# Changing a nanobody against a CBS domain-containing protein

The target was a CBS domain-containing protein from Nitrososphaerota, or possibly one domain of it.

Target sequence: MAQIRDIMEKNVITIEHNKTALDAARLISEKDVSFLVIMKNDSPVGVLSESDFVKRLAANDKKASAVIISEIMSSKFRWVEPETELEDAIQKMLNNNIRRLVILDDGKLVGVITQTDLTGFLRDKLLVDKTIQNIQKN

Starting nanobody, numbered sequentially like the target: EVQLVESGGGLVQAGGSLRLFCAASGFTISDDIMAWLRQAPGKRREWVALIYRDSVKRYADSVKDRFTISRDNAKNTVSLQMNSLKPEDTAIYFCARFEGGTDMLWGQGTQVTVSS

The predicted pose of the binder on its target:
């Protein structure tokens, strides 16, 4: 069975919690990612998504250069271990109404995964299963 | 023009090993789901091994632990290492790319013959 380690994005884009929202916005734009993992030294302490910018910065008419990341980040992020089975990770996203998971291996940041990543893999698996089934019938 | 060309087939004694190669042209294999299938004389075509876009691998029960699928993105090739070969592995082996729906793009195949 597929484990999260098999499909996770290992190149995690991070930024320190005490940088500005402007620094984070530029990094999101430059790296073409939808969220960042927020670090305090070696420890992941939150996530910052495009929706956090909308809800906690733009909607409050604040300047990105004047706001610190820790003021707008989501500190209650969900995580799984790399050995986590795909089904369990999907269930955790659904149960918590989240579209992203951080992957920690013994507390160390080793990857991230999005709902889009999971959907893409599931589409591929369904295509393969149907195609194999049709080959075996004929 | 999109094309798959298999190579590496031949005659081998039971218990032996053989490595098949599939060269792809006209597309980049890392963007697709690739597979090896085989067809023995008088039998239906059966899947053998496949590799997803994210490099997750899957094997038919009959070849599990004996065959290994690999992808070389730099050479744009897929390979199949076949160990501990048995006479029932005798078949034409096809490289294939999964396409939308139930379609597959096929190569012309390479013959593998395992003698006892």
């Amino acid at each position: 069975m597929a484990q999260i380690r098999d499909i996770m994005e290992k190149n995690v884009i991070t930024i320190e919690h005490n940088k500005t929202a402007l620094d984070a916005a530029r990094l999101i734009s430059e790296k073409d990612v939808s969220f960042l993992v927020i670090m305090k030294n070696d420890s992941p302490v939150g996530v910052l998504s495009e929706s956090d910018f909308v809800k906690r910065l733009a909607a409050n008419d604040k300047k990105a250069s004047a706001v610190i990341i820790s003021e707008i980040m989501s500190s209650k992020f969900r995580w799984v271990e790399p050995e986590t089975e795909l089904e369990d990770a999907i269930q955790k996203m659904l149960n918590n109404n989240i579209r992203r998971l951080v992957i920690l291996d013994d507390g160390k940041l080793v990857g991230v995964i999005t709902q889009t990543d999971l959907t893409g893999f599931l589409r591929d698996k369904l295509l393969v299963d149907k195609t194999i089934q049709n080959i075996q019938k004929n | 023009e999109v094309q798959l060309v298999e190579s590496g087939g031949g005659l081998v004694q039971a218990g032996g090993s053989l490595r098949l190669f599939c060269a792809a042209s006209g597309f980049t294999i890392s963007d697709d789901i690739m597979a090896w299938l085989r067809q023995a004389p008088g039998k239906r075509r059966e899947w053998v091994a496949l590799i997803y876009r994210d490099s997750v691998k899957r094997y038919a029960d009959s070849v599990k632990d004996r065959f290994t699928i690999s992808r070389d993105n730099a050479k744009n090739t897929v390979s199949l290492q076949m160990n501990s070969l048995k006479p029932e592995d005798t078949a034409i082996y096809f490289c294939a790319r999964f396409e939308g729906g139930t379609d597959m793009l096929w190569g012309q195949g390479t013959q593998v013959t395992v003698s006892s």

Every structure and binding effect here, however plausible, was computed rather than measured.

## Arg53Asp + Phe98His

The binder's Arg53, in CDR2, formed a salt bridge with target Asp124, while Phe98, in CDR3, rested on target Val128 and Thr131. With both changes, predicted binding fell far below that of the starting design, which remained the incumbent. No reliable pose emerged. Charge repulsion and a weaker hydrophobic contact were both plausible causes.

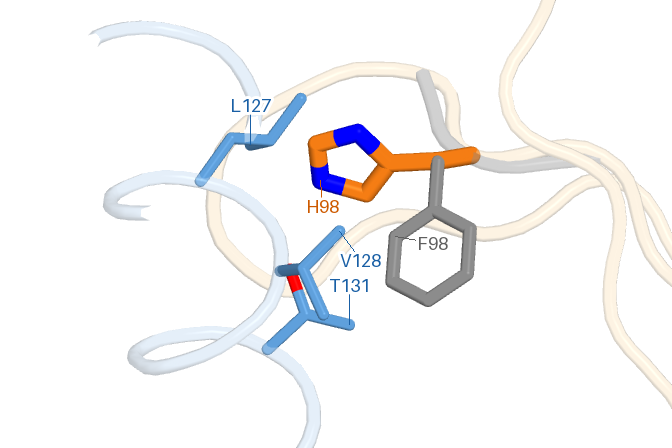
Phe98His, overlaid on the earlier pose, near Leu127, Val128 and Thr131, with the old side chain gray, the new orange and target residues blue. In every panel, a dashed line is a polar contact in that particular model; the discussion ignores those that don't recur across predictions.

## Asp54Phe + Glu99Leu

Asp54, in CDR2, touched target Ile7 and Phe121, and Glu99, in CDR3, grazed target Leu127. The computed outcome was essentially no change, so the incumbent stayed. Phe54 kept only Ile7 and Leu99 made no lasting contact, apparently offering little despite new framework contacts elsewhere.

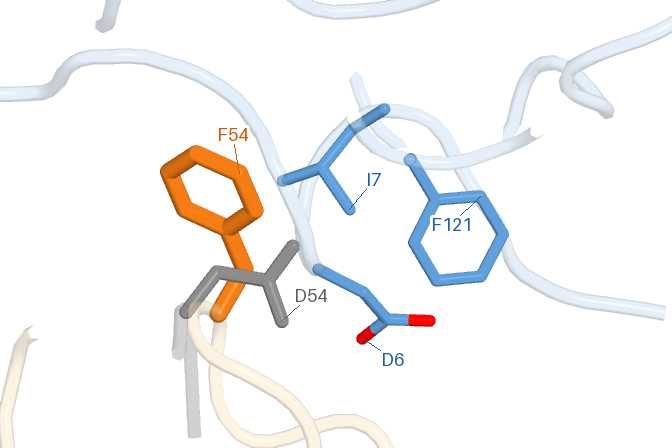
Asp54Phe beside target Asp6, Ile7 and Phe121.

## Arg53Ser + Gly101Thr

Arg53 paired with target Asp124, and the backbone of CDR3's Gly101 hydrogen-bonded to target Thr131. These changes made the modelled binding far worse, and were dropped. The mutant had no dependable pose. Serine could not form a salt bridge, and threonine may have strained the loop.

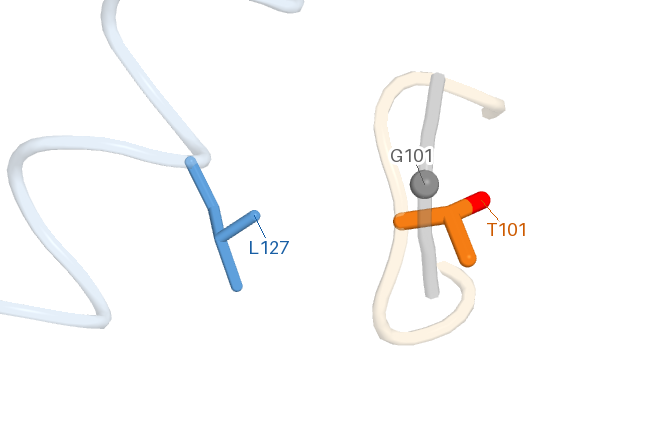
Gly101Thr near target Leu127.

## Leu50His + Tyr52Leu

In CDR2, Leu50 met target Val128, and Tyr52 spread across target Phe121, Asp124, Lys125 and Val128. Against the incumbent, this mutant was predicted to be worse. Its placement was uncertain, but losing a broad ring or putting polar histidine against valine could each have hurt.

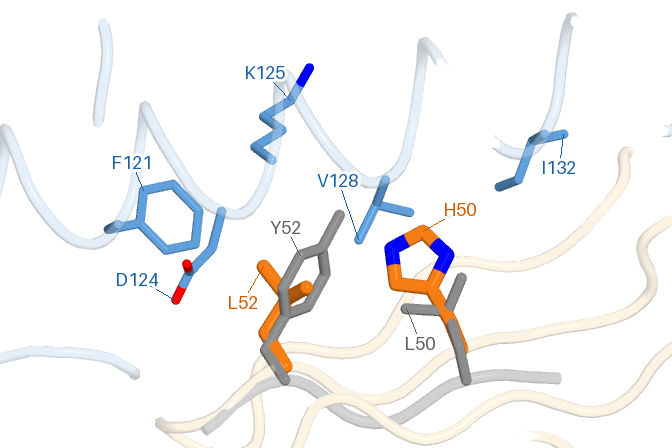
Leu50His + Tyr52Leu among target Phe121, Asp124, Lys125, Val128 and Ile132.

## Arg53Ile

This time Arg53, the partner of target Asp124, changed alone. The mutant was a far weaker predicted binder than the incumbent, again without a trustworthy pose. Acidic, polar and hydrophobic replacements had now all accompanied large losses, suggesting that the salt bridge outweighed any repulsion from nearby target Arg123.

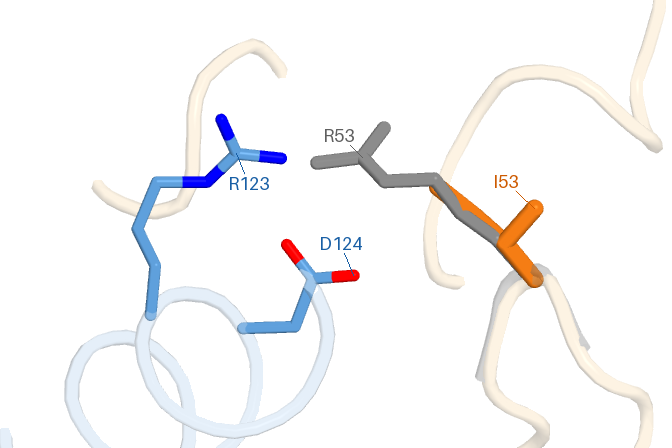
Arg53Ile, overlaid on the earlier pose, beside target Arg123 and Asp124.

## Gly100Glu + Met104Val

In CDR3, Gly100 brushed target Leu127 and Met104 leaned on target Thr131. Once both changes were introduced, the predicted interaction strengthened, making this the incumbent. Glu100 still only brushed Leu127, but Val104 met target Ile135. The binder's Phe98 also reached target Ile132 and Ile135, and its Trp47 gained a backbone hydrogen bond to target Gln136. Tighter hydrophobic packing may have helped, though neither change was tested alone.

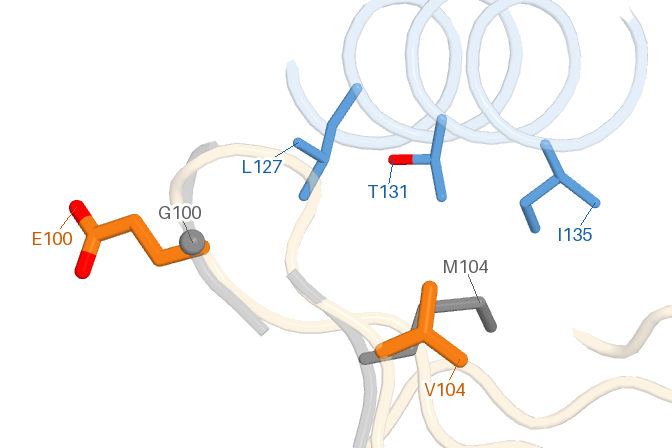
Gly100Glu + Met104Val near target Leu127, Thr131 and Ile135.

## Val56Leu

Val56, in CDR2, lay against target Asp6 and Phe121. Taking on leucine left expected binding about the same, and the change was not kept. Leu56 had the same partners, so its extra carbon apparently added little.

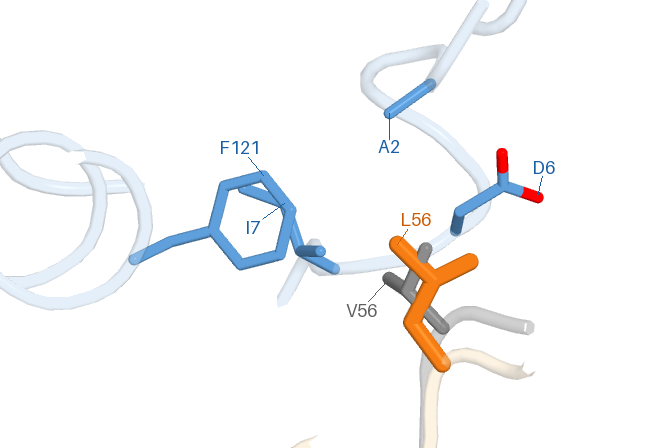
Val56Leu beside target Ala2, Asp6, Ile7 and Phe121.

## Ile33Lys + Leu50Ile

Ile33, in CDR1, touched target Asp124 and Val128, and Leu50 shared Val128. The computed outcome was a steep decline from the incumbent. Lys33 kept both neighbours and Ile50 added target Ile132, but the binder's Arg53, Phe98 and Thr102 each lost a contact. Lysine formed no salt bridge with Asp124, so its charge may have been a burden beside Val128.

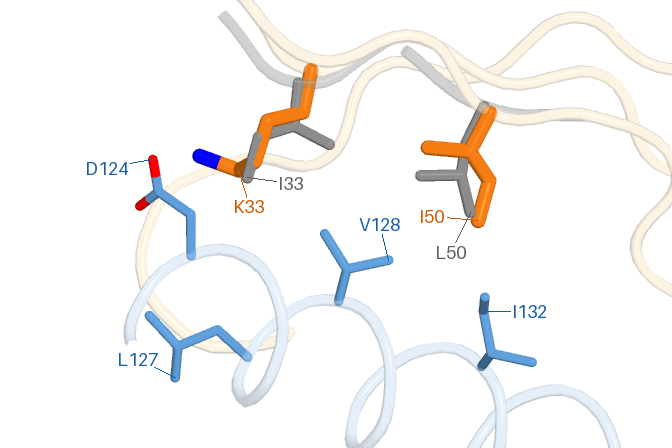
Ile33Lys + Leu50Ile near target Asp124, Leu127, Val128 and Ile132.

## Thr102Ser

CDR3's Thr102 touched target Lys130 and Thr131 and hydrogen-bonded to target Asn134. Serine made the binder behave much the same in the prediction, so threonine stayed. Ser102 retained only Thr131, suggesting that the other contacts contributed little.

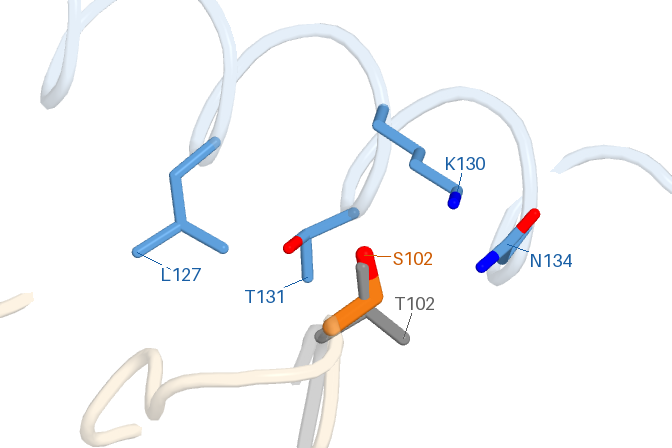
Thr102Ser near target Leu127, Lys130, Thr131 and Asn134.

## Ile33Lys + Arg53Tyr

Ile33 and Arg53 both met target Asp124, with Ile33 also covering target Val128. Compared with the incumbent, the mutant was predicted to be far worse. No credible pose was found. Lysine apparently could not supply from position 33 what arginine had provided at 53.

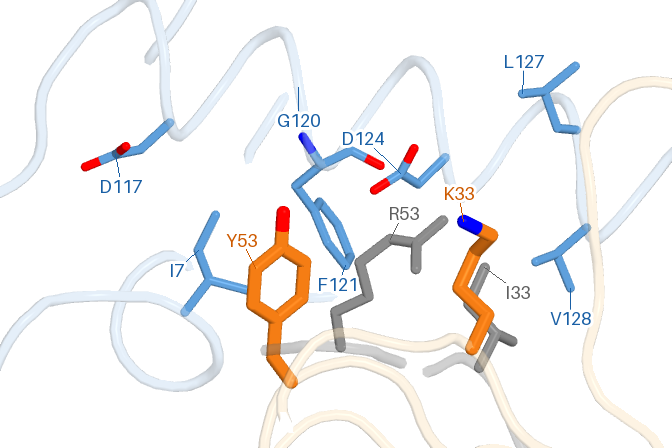
Ile33Lys + Arg53Tyr near target Ile7, Phe121, Asp124, Leu127 and Val128.

## Asp54Val

In the incumbent, Asp54 touched only target Ile7. The valine mutant was a stronger predicted binder and took over. Val54 contacted both Ile7 and target Phe121, probably suiting that greasy patch better than a carboxylate. Size may also have mattered, since the earlier mutant carrying Phe54 had brought no gain.

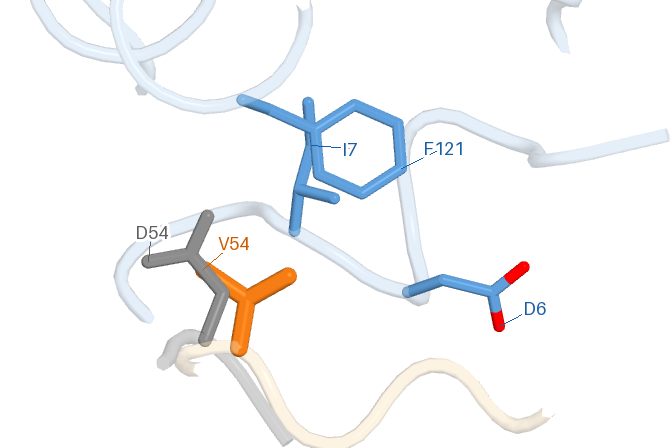
Asp54Val beside target Asp6, Ile7 and Phe121.

## Tyr52Ser + Val54Ile

Tyr52 covered target Phe121, Asp124, Lys125 and Val128, while Val54 met target Ile7 and Phe121. Once these changes were made, the modelled interaction weakened, and the incumbent held. The pose shifted: Ser52 only hydrogen-bonded to Asp124, and Ile54 traded Ile7 for Asp124. Both mutants lacking Tyr52 had lost ground, hinting that its ring helped seat the binder.

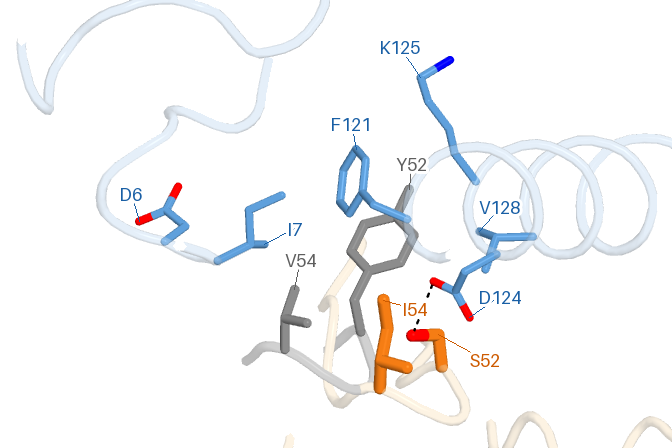
Tyr52Ser + Val54Ile among target Ile7, Phe121, Asp124, Lys125 and Val128.

## Val56Leu + Lys57Pro

Val56 touched target Asp6 and Phe121, while its CDR2 neighbour Lys57 had no persistent partner. Taking on this pair improved predicted binding and gave a new incumbent. Leu56 kept the same contacts and Pro57 made no steady ones, although framework Arg44 gained contacts with target Lys137 and Asn138. Proline may have stiffened the backbone, but Val56Leu alone had been tested only before Asp54Val, so the credit remained uncertain.

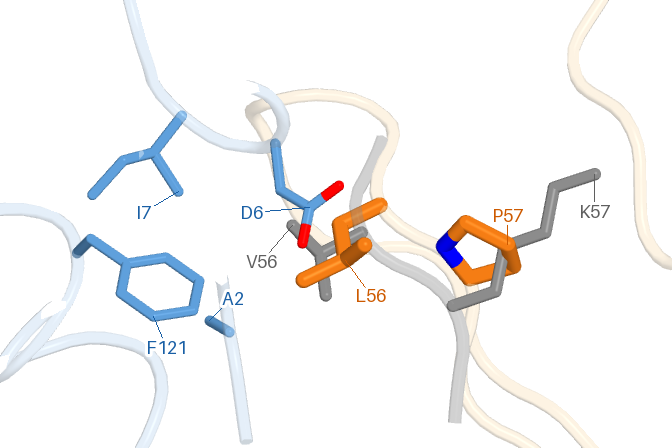
Val56Leu + Lys57Pro near target Ala2, Asp6, Ile7 and Phe121.

## Leu56Val + Phe98Leu

Leu56 lay on target Asp6 and Phe121, and Phe98 spanned target Val128, Thr131, Ile132 and Ile135. The computed outcome was a decline, leaving the incumbent in place. Val56 lost Phe121 and Leu98 lost both isoleucines, so either smaller side chain may have left hydrophobic surface uncovered.

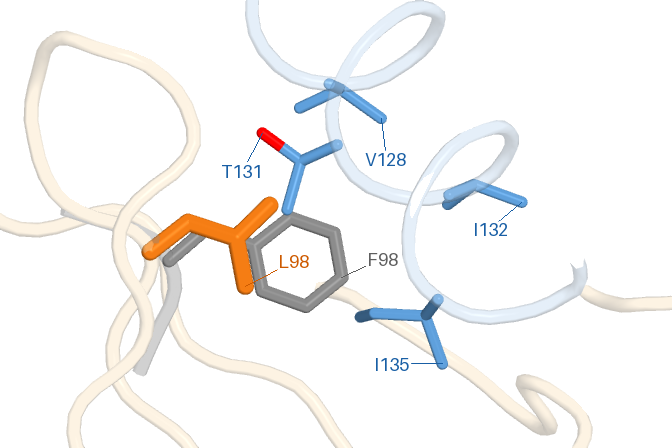
Phe98Leu beside target Val128, Thr131, Ile132 and Ile135.

## Ile33Glu + Leu56Val

Ile33 sat against target Asp124 and Val128, and Leu56 against target Asp6 and Phe121. The changes made predicted binding far worse, and were discarded. Glu33 brought a negative charge close to Asp124, a likely source of repulsion. Val56 again lost Phe121, and the binder's Val54 slipped off target Ile7.

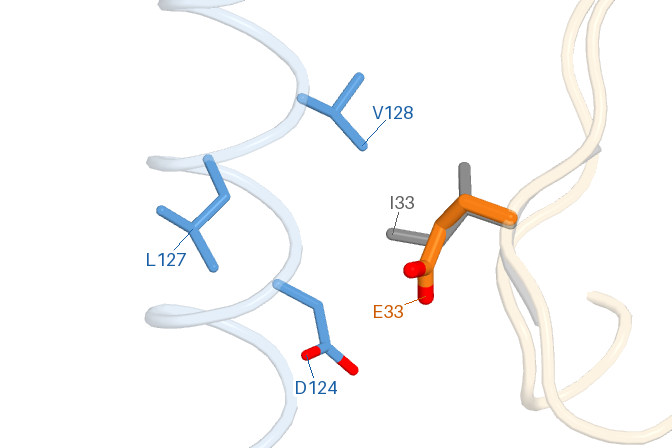
Ile33Glu near target Asp124, Leu127 and Val128.

## Leu56Met + Phe98Trp

Leu56 contacted target Asp6 and Phe121, while Phe98 reached from target Val128 to Ile135. Against the incumbent, the prediction came out worse. Met56 added target Ala2, and Trp98 hydrogen-bonded to target Thr131 but lost Ile132 and Ile135. Leu98 had lost the same isoleucines, suggesting that phenylalanine fitted best, though position 56 changed both times.

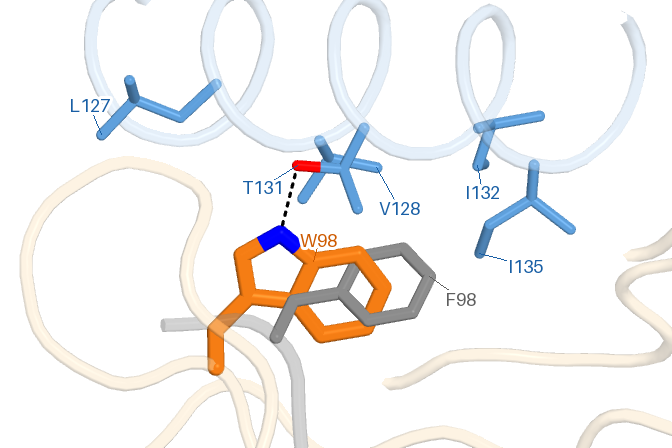
Phe98Trp among target Leu127, Val128, Thr131, Ile132 and Ile135.

## Ile33Leu

Ile33, against target Asp124 and Val128, was exchanged for its isomer. The mutant was a far weaker predicted binder than the incumbent. Leu33 left Asp124 for target Thr131, the pose moved, and framework Leu37 and Arg44 lost contacts near the target's C-terminus. Hydrophobicity alone seemed insufficient here, and isoleucine's shape probably mattered.

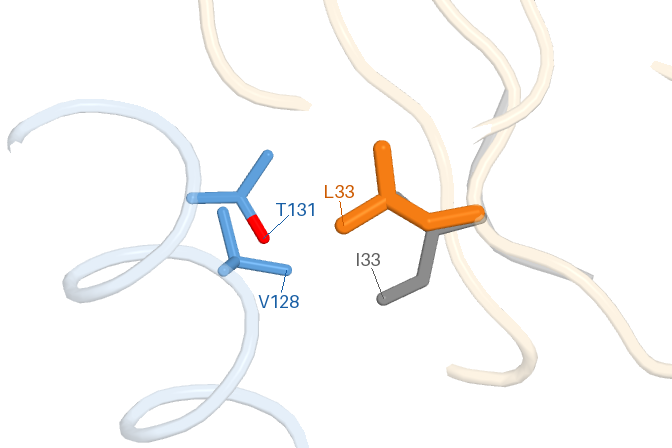
Ile33Leu near target Val128 and Thr131, with the old binder overlaid on the new pose.

## What this target wants from a binder

The best design carried Asp54Val + Val56Leu + Lys57Pro + Gly100Glu + Met104Val. Its predicted binding was far better than the start's, with moderate confidence in the modelled interface.

Final sequence: EVQLVESGGGLVQAGGSLRLFCAASGFTISDDIMAWLRQAPGKRREWVALIYRVSLPRYADSVKDRFTISRDNAKNTVSLQMNSLKPEDTAIYFCARFEEGTDVLWGQGTQVTVSS

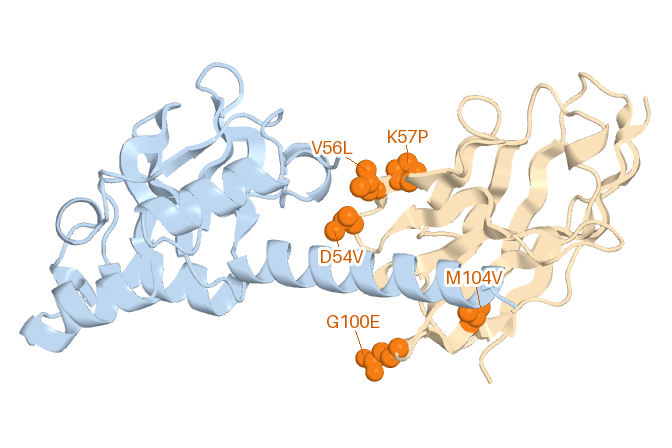
The final complex, with the target pale blue, the binder pale orange and side chains differing from the start as orange spheres.

The predictions favored a binder fitted along the target's helical stretch from Phe121 to Lys137. The clearest preferences, each backed by a single change, were Ile33 against target Asp124 and Val128, Arg53 paired with Asp124, and compact, nonpolar Val54 on target Ile7 and Phe121.

Paired changes also favored the binder's Tyr52 and Phe98, whose rings covered the helix, and Leu56 with Pro57, and Glu100 with Val104. In the final model, Glu100 formed a salt bridge with target Arg123, and Arg58 another with target Asp129. Hydrophobic Leu37, Trp47, Val104 and Trp106 gathered around target Ile132 and Ile135, while Leu50 met Val128.

Position 102 tolerated serine, but the predictions argued against removing Arg53, putting a charge or even leucine at 33, shrinking Tyr52, or replacing Phe98.